# Fitting an antibody to the sheet of a human acetyl-coenzyme A thioesterase

This site asks a binder to cover exposed hydrophobic side chains while satisfying the charged groups right beside them, which are costly to strip of water. It lies on the strands and adjoining loops of a HotDog ACOT-type domain from human acetyl-coenzyme A thioesterase, and the binder is an antibody Fv. Every structure and binding outcome here comes from prediction, and nothing was measured.

Target: APGEVVMSQAIQPAHATARGELSAGQLLKWIDTTACLAAEKHAGVSCVTASVDDIQFEETARVGQVITIKAKVTRAFSTSMEISIKVMVQDMLTGIEKLVSVAFSTFVAKPVG

Starting Fv: VH: QVQLQESGPGLVKPSETLSLTCTVSGFYVDEYFYHWVRQAPGKGLEWLGVIFRGGGTKYNTPFTSRLTISVDTSKNQFSLKLSSVTAADTAVYYCAREEKRYFDHWGQGTLVTVSS VL: EIVLTQSPDFQSVTPKEKVTITCRASQSIVRYLHWYQQKPDQSPKLLIKHASTLESGIPSRFSGSGSGTDFTLTINSLEAEDAATYYCQQGLDLPFTFGQGTKLEIK

Structure prediction before any mutation:
């Protein structure tokens, strides 16, 4: 999709808790990285995270699955923008996808010059 | 206490421009996102558009060619202009304040009738 | 555009009874579903935000539940003042959209 940034990650033991579930911290790091790329693609300049405005979790993801994170600008302002992030998990053997999380974050473009 | 109050003419002739103003008190107009929503007589609610902090706007698809939403921070007001109106634009028009993707405050609404 | 379908369109109910109104979204909106009450000749009033969070000042007989595509507004012991039209609204994507409304009347 235009303006959308997509990141995919195979979930490995280093990303997971002792129970084999993707840690929330790791997921949040990937969400922020993907959102920043979407903001920078939109703004054409470096951007910084101003806030994580909301995040909701629907499902957990586990080692052996692939997570796909899609981020896009959903509301644009003068020097800032809201990024919508959708996180899906897929079992590669069955092809089944499930919604893991939806998040909204605000990024600010750094001043030029 | 936050209050929103719509004002403007209650009668507009077909093909003319409907113009309404929402006066915000209790908060600064540039600290929140403000929307226009309308309701034709006996019908449901229809979202028209929003003005964001910094002056950017987004309009519902059927209205993109006819709708302008603007803000006047010195008067703590935001406004709606809808051009080329027809009888189908007869409705109660509400301004509303958005808090985290829901509307926590609404104006009282103003009926605008499009008639010859 | 995300379409919200409410059920029923109309319900006539007896005071003190439990009332259930549903809202179904055409795609997942997670918990970005909000409920409003509108009495005749009045503006809408927020009841429930984010599917289940009661707005300050709203009586505890109102509750909301659901996530994803299926949502429910419940009035546990209907009072006469609850006669009104109820709307759901999704806040996930612009354009924000509303359900067609559910009118409650008192028998």
């Amino acid at each position: 999709a235009p303006g959308e940034v997509v990141m995919s990650q195979a979930i490995q033991p280093a990303h997971a808790t002792a129970r084999g579930e993707l840690s929330a911290g790791q997921l949040l790091k990937w969400i922020d990285t993907t959102a920043c790329l979407a903001a920078e693609k939109h703004a054409g300049v470096s951007c910084v995270t101003a806030s994580v405005d909301d995040i909701q979790f629907e499902e957990t993801a586990r080692v052996g699955q692939v997570i796909t994170i899609k981020a896009k600008v959903t509301r644009a302002f003068s020097t800032s923008m809201e990024i919508s992030i959708k996180v899906m998990v897929q079992d590669m053997l069955t092809g089944i996808e499930k919604l893991v999380s939806v998040a909204f974050s605000t990024f600010v473009a750094k001043p030029v010059g | 206490q936050v209050q929103l109050q719509e004002s403007g003419p209650g009668l507009v002739k077909p093909s003319e421009t409907l113009s309404l103003t929402c006066t915000v008190s209790g908060f600064y107009v540039d600290e929140y996102f403000y929307h226009w929503v309308r309701q034709a007589p006996g019908k449901g609610l229809e979202w028209l558009g929003v003005i964001f902090r910094g002056g950017g706007t987004k309009y519902n698809t059927p209205f993109t060619s006819r709708l302008t939403i603007s803000v006047d921070t010195s008067k703590n007001q935001f406004s709606l202009k809808l051009s080329s109106v027809t009888a189908a634009d007869t409705a109660v028009y509400y301004c509303a304040r958005e808090e985290k993707r829901y509307f926590d405050h609404w104006g009282q609404g103003t009926l605008v009738t499009v008639s010859s | 555009e995300i379409v919200l379908t409410q059920s029923p369109d109309f319900q006539s109910v007896t005071p003190k009874e439990k009332v259930t109104i549903t809202c179904r979204a055409s795609q997942s909106i997670v918990r970005y579903l909000h409920w409003y009450q509108q009495k005749p000749d009045q503006s809408p009033k927020l009841l429930i935000k984010h599917a289940s969070t009661l707005e300050s000042g709203i009586p505890s007989r109102f509750s909301g539940s659901g996530s994803g595509t299926d949502f429910t507004l419940t009035i546990n012991s209907l009072e006469a003042e609850d006669a009104a039209t109820y709307y759901c609204q999704q806040g996930l994507d612009l354009p924000f959209t509303f359900g067609q409304g559910t009118k409650l009347e008192i028998k």

Numbering is sequential along each chain, and binder residues are marked VH or VL. In the starting model, the heavy chain gathers around target R75, F77 and E82, while the light chain covers target D54, Q56, V102 and F104.

## 1. VH K58->E + VL Y32->F

VH K58 has no consistent partner, while VL Y32 hydrogen-bonds to target D54 and rests against D54, Q56 and F104. Applied to the starting design, this pair of mutations is predicted to be neutral for binding, and it is not kept.

VL F32 loses the hydrogen bond, retains the ring contacts and reaches target V102, which VL V30 releases. VH E58 only grazes target T74. The hydroxyl looks dispensable here, although the mutations could be offsetting each other.

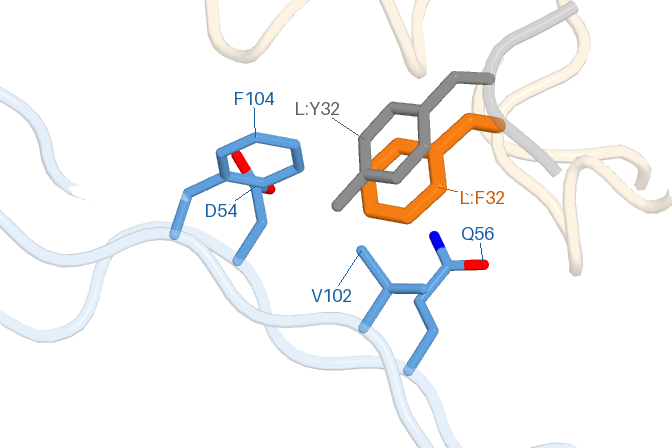
VL Y32->F, with the old side chain in gray, the new in orange, and target D54, Q56, V102 and F104 in blue. The close-ups each come from a single predicted structure, whose polar contacts are dashed; a bond that most other predictions lack is treated as absent in the text.

## 2. VL V30->F

VL V30, in CDR-L1, sits against target Q56 and V102. I'd call phenylalanine here a predicted loser for binding, so the starting design stands.

The model cannot place this variant reliably, which leaves no contacts to explain why the ring does poorly in this background.

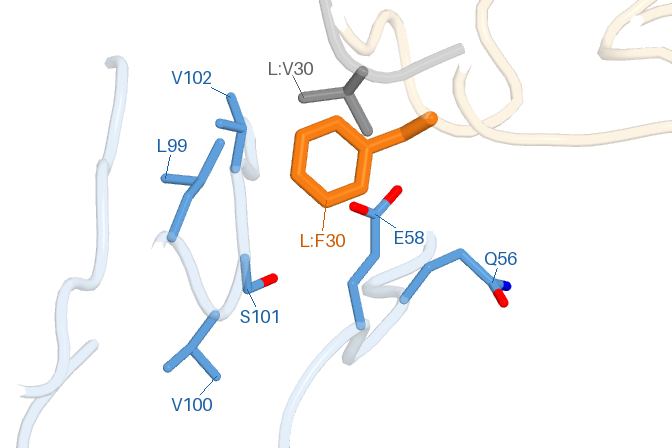
VL V30->F beside target Q56, E58 and L99 through V102.

## 3. VH G56->N

VH G56, in CDR-H2, makes no lasting contact with the target. Between the best design so far and the asparagine variant, the better predicted binder is the existing design.

The position of the new amide is uncertain. Replacing glycine restricts a loop's backbone, but I can't tell whether that is the cost here.

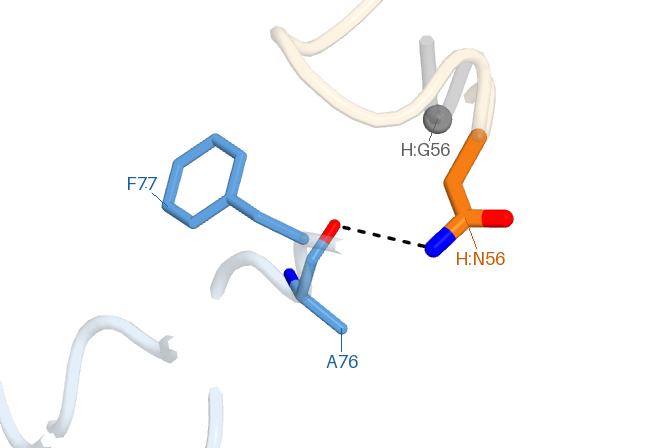
VH G56->N near target A76 and F77.

## 4. VH R53->N

VH R53, also in CDR-H2, just brushes target F77. In the asparagine variant, the modelled interaction with the target weakens.

No dependable arrangement emerges for the complex. Arginine's reach or charge may matter, though so light a contact hardly accounts for the loss.

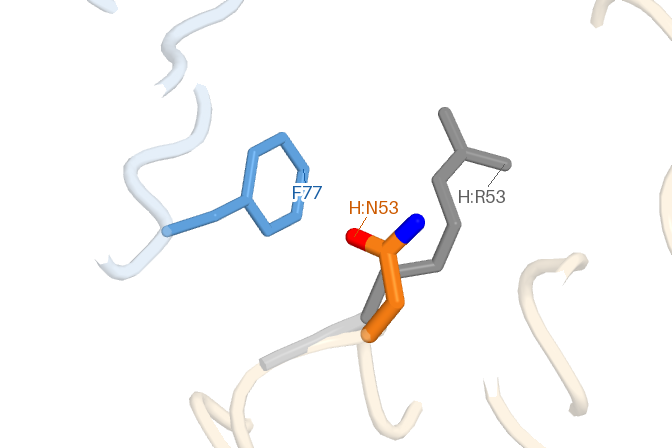
VH R53->N next to target F77.

## 5. VH F52->L

The ring of VH F52 lies against target R75 and F77. The takeaway for leucine at this CDR-H2 position is that predicted binding deteriorates.

The new contacts are unresolved. My inference is that a flat phenyl ring fits against an arginine and another aromatic ring better than a branched aliphatic group does.

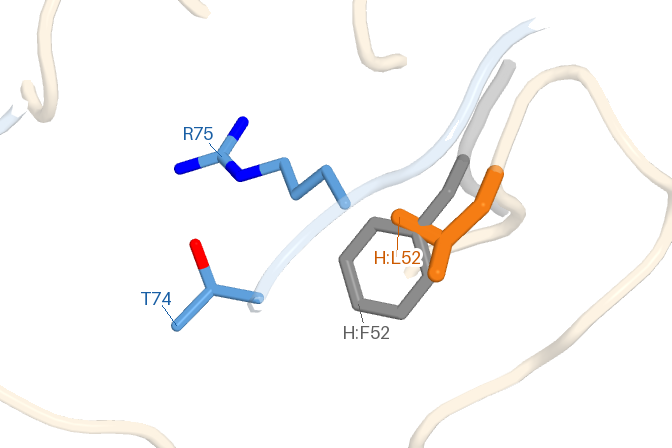
VH F52->L with target T74 and R75, the old binder laid onto the new pose.

## 6. VH E98->Q

VH E98, in CDR-H3, forms a salt bridge with target R75. In this binder, changing it to glutamine is predicted to be detrimental to binding.

The variant has no trustworthy placement. Still, glutamine keeps roughly the shape of glutamate and removes its charge, which points to the ion pair as the useful feature.

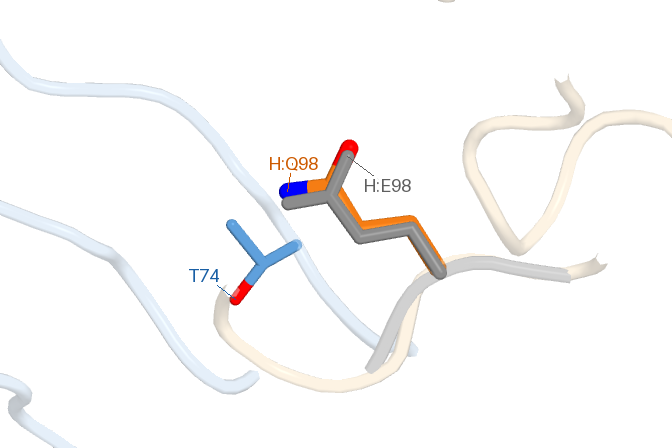
VH E98->Q with target T74, the old binder superimposed on the new pose.

## 7. VH R101->I

VH R101, in CDR-H3, pairs with target E82 and leans on F104, but it also lies near the like charge of target R75. I'd expect isoleucine to be a loser for binding, going by the prediction.

Where the isoleucine settles is unclear. Any relief from repulsion apparently fails to repay the loss of the salt bridge and the long side chain.

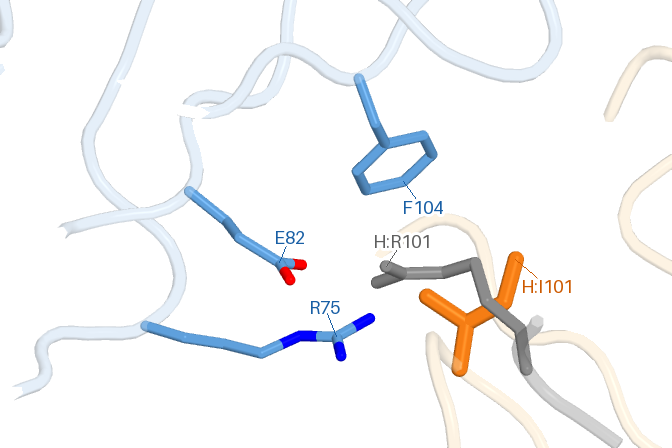
VH R101->I among target R75, E82 and F104.

## 8. VL F96->Y

VL F96, in CDR-L3, makes only glancing contact with target R75. Of the best design so far and the tyrosine variant, neither is predicted to bind better, so we stay with the starting design.

The variant's geometry is too uncertain to show whether the added hydroxyl finds a partner.

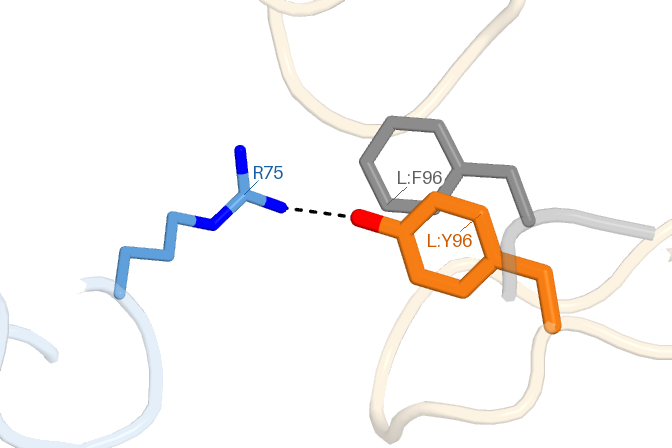
VL F96->Y near target R75.

## 9. VL L94->E

VL L94, in the same loop, has no regular contact with the target. With glutamate there, the computed interaction strengthens, and this becomes the best design so far.

VL E94 forms a salt bridge with target R75, so both chains now offer that arginine a carboxylate. Elsewhere, VH K58 hydrogen-bonds to the backbone of target T74 and VL V30 reaches target L99, while VL Y32 lets go of target D54. The likely gain comes from turning an idle hydrophobic residue into a charge partner.

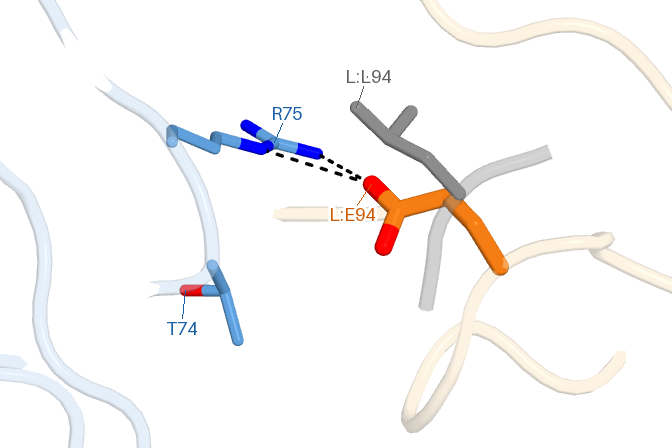
VL L94->E beside target T74 and R75.

## 10. VH F33->D

VH F33, in CDR-H1, rests against target R75 and F77. For aspartate, the upshot is that predicted binding declines, and the mutation is dropped.

VH D33 does form a salt bridge with target R75, and VH K100 and VL R31 pair with target D53 and D54, respectively. However, VH F52 leaves target F77, and VH K58 loses its backbone hydrogen bond. With the arginine already served by acids, another may add too little to cover the rearrangement.

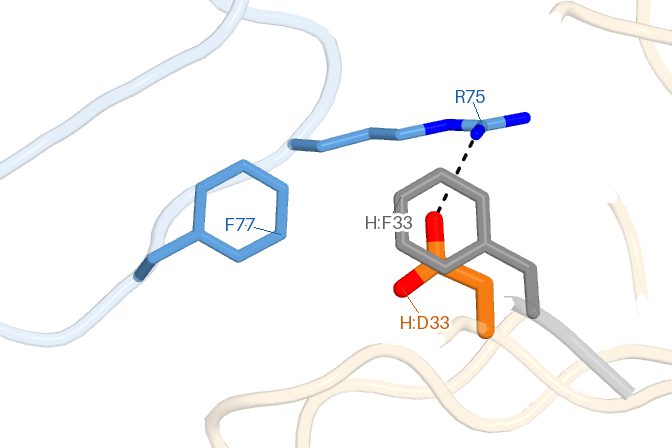
VH F33->D with target R75 and F77.

## 11. VL V30->F

With VL E94 in place, VL V30 touches target E58, L99 and V102. Applied to this binder, phenylalanine is predicted to be beneficial for binding, and it is carried forward.

The ring spreads over target Q56, E58, V100, S101 and V102, and neighbouring VL R31 gains a salt bridge to target E58. This same mutation loses in design 2, and the backgrounds differ only at VL 94. Plausibly, the added anchor on target R75 seats the light chain so that a larger side chain can lie along the sheet.

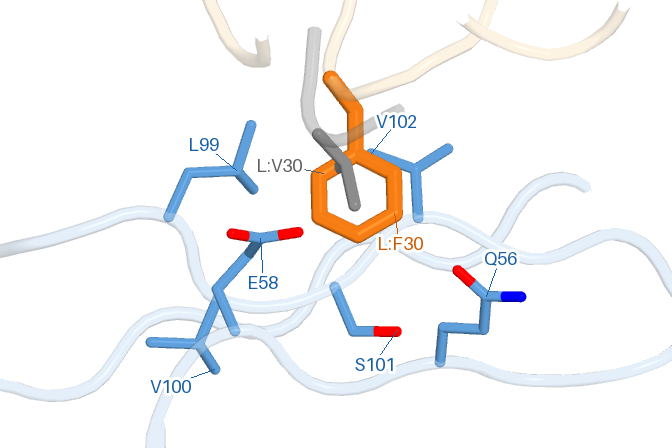
VL V30->F against target Q56, E58 and L99 through V102.

## 12. VH E98->R

VH E98 still pairs with target R75, and arginine reverses its charge. I'd call this a heavy loser for predicted binding.

The complex is poorly defined, but the probable cause is repulsion where there was a salt bridge. Together with the glutamine result, this argues for an acid here, even with VL E94 present.

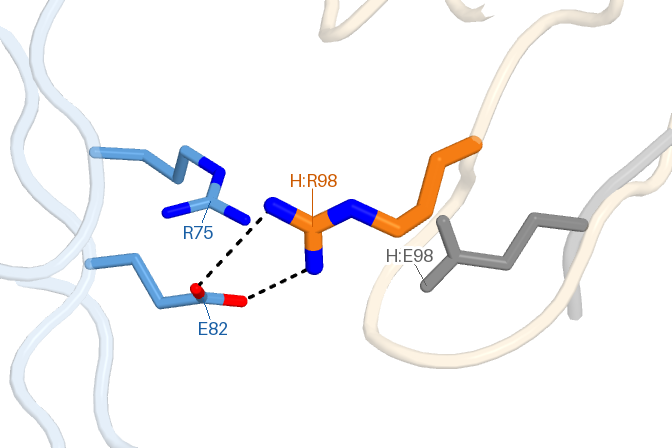
VH E98->R near target R75 and E82.

## 13. VH F52->Y + VL F30->V

VH F52 contacts target R75 and F77, while VL F30 covers target Q56, E58 and V100 through V102. Between this double mutant and the best design so far, the prediction favors the existing design by a wide margin.

VH Y52 keeps target R75 but loses F77, and VL V30 holds only target V102. The VH K58 hydrogen bond and the VL R31 salt bridge also disappear. Undoing the gain of design 11 probably explains part of the drop. The new hydroxyl may disturb CDR-H2 as well, but it is not tested alone in this background.

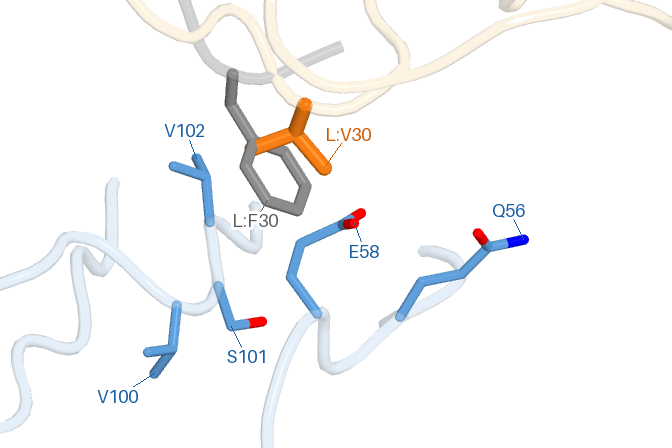
VL F30->V with target Q56, E58, V100, S101 and V102.

## 14. VH F33->N + VH G56->N

VH F33 lies against target R75 and F77, and VH G56 still lacks a stable partner. In the double asparagine variant, the predicted interaction is strengthened, and both mutations are kept.

VH N33 only skims the residues the ring covered, while VH N56 hydrogen-bonds to the backbone of target A76. VH R53 gains a hydrogen bond to target S80, VH K100 meets target D53, and VH R101 settles against target R75. Perhaps a smaller, neutral residue at VH 33 lets CDR-H2 seat more closely. Neither mutation can take the credit alone, particularly as VH G56->N loses in the starting background.

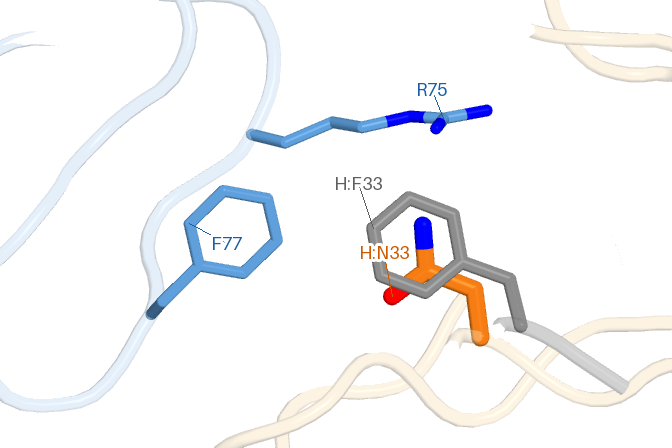
VH F33->N beside target R75 and F77.

## 15. VH N56->I

VH N56 hydrogen-bonds to the backbone of target A76, and isoleucine offers similar size without the amide. The takeaway is that computed binding deteriorates sharply.

VH I56 still touches target A76, and VH G54 picks up a backbone hydrogen bond to it. But VH F52 loses target F77, VH R53 loses target S80, and VH K100 loses target D53. New light-chain contacts do not compensate, which suggests that in this background the amide helps hold the whole loop in register.

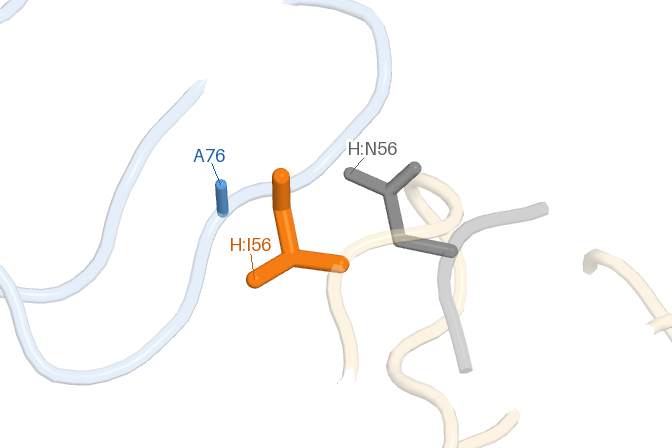
VH N56->I next to target A76.

## 16. VL F30->N

VL F30 now spans target Q56, E58, L99, S101 and V102. In this binder, asparagine is predicted to be strongly detrimental to binding.

VL N30 hydrogen-bonds to target E58 and touches V102, giving up the rest of the patch. VL R31 shifts toward target D54 and loses its salt bridge to target E58. As with valine, a small side chain seems unable to replace the ring's broad coverage, even when it adds a polar contact.

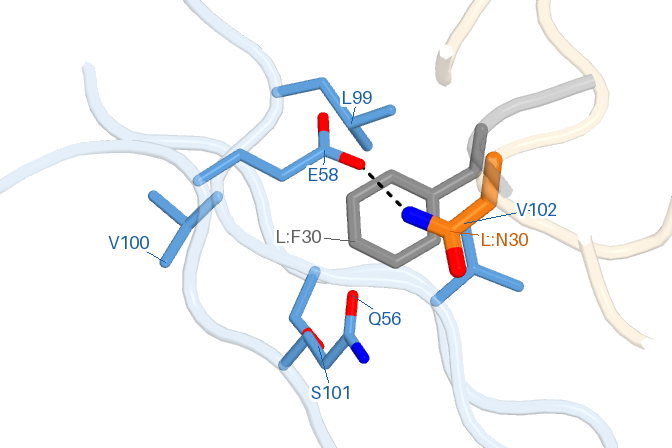
VL F30->N with target Q56, E58 and L99 through V102.

## 17. VH R53->Y + VH R101->Q

VH R53 touches target F77 and hydrogen-bonds to S80, while VH R101 pairs with target E82 and lies against R75 and F104. Of the two designs, the far better predicted binder is the best design so far.

The variant cannot be positioned with confidence, and the blame cannot be divided. Losing the bonds to target S80 and E82 is a reasonable explanation, in keeping with the earlier losses when either arginine is replaced alone.

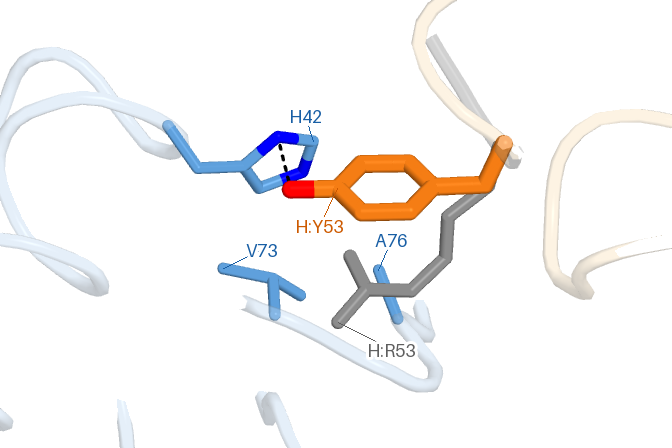
VH R53->Y with target H42, V73 and A76, the old binder laid onto the new pose.

## What this target wants from a binder

The best overall is design 14, which carries VH F33->N + VH G56->N + VL V30->F + VL L94->E. It is predicted to bind far better than the start, and its interface is modelled with confidence.

Final Fv: VH: QVQLQESGPGLVKPSETLSLTCTVSGFYVDEYNYHWVRQAPGKGLEWLGVIFRGGNTKYNTPFTSRLTISVDTSKNQFSLKLSSVTAADTAVYYCAREEKRYFDHWGQGTLVTVSS VL: EIVLTQSPDFQSVTPKEKVTITCRASQSIFRYLHWYQQKPDQSPKLLIKHASTLESGIPSRFSGSGSGTDFTLTINSLEAEDAATYYCQQGLDEPFTFGQGTKLEIK

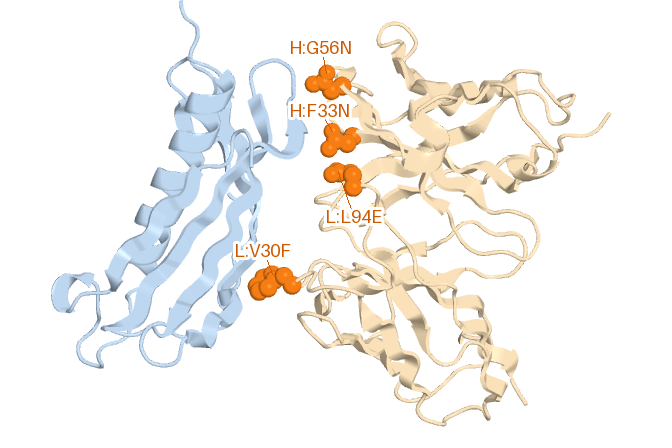
The whole final complex, with the target in pale blue, the binder in pale orange and the side chains that differ from the start as orange spheres.

The predictions favor surrounding target R75 with acids at VH 98 and VL 94, and with a phenylalanine at VH 52 that also meets target F77. They favor arginine at VH 101, which reaches target E82 and F104 despite the nearby like charge. Along CDR-H2, polar side chains supply hydrogen bonds: VH R53 to target S80, and VH N56 and VH K58 to the backbone of target A76 and T74, respectively.

On the light-chain side, the models prefer broad hydrophobic cover. VL F30 lies across the patch around target L99 and V102, with VL Y32 and VL L92 against target F104 and VL R31 pairing with target E58 alongside.

The predictions disfavor neutralizing or reversing VH E98, replacing VH F52, VH R53 or VH R101, and adding an acid at VH 33. Once VL F30 and VH N56 are established, shrinking the ring or swapping the amide for isoleucine is costly. Yet both residues lose when first introduced into the starting design, so a rejected mutation can deserve another look after the interface around it changes.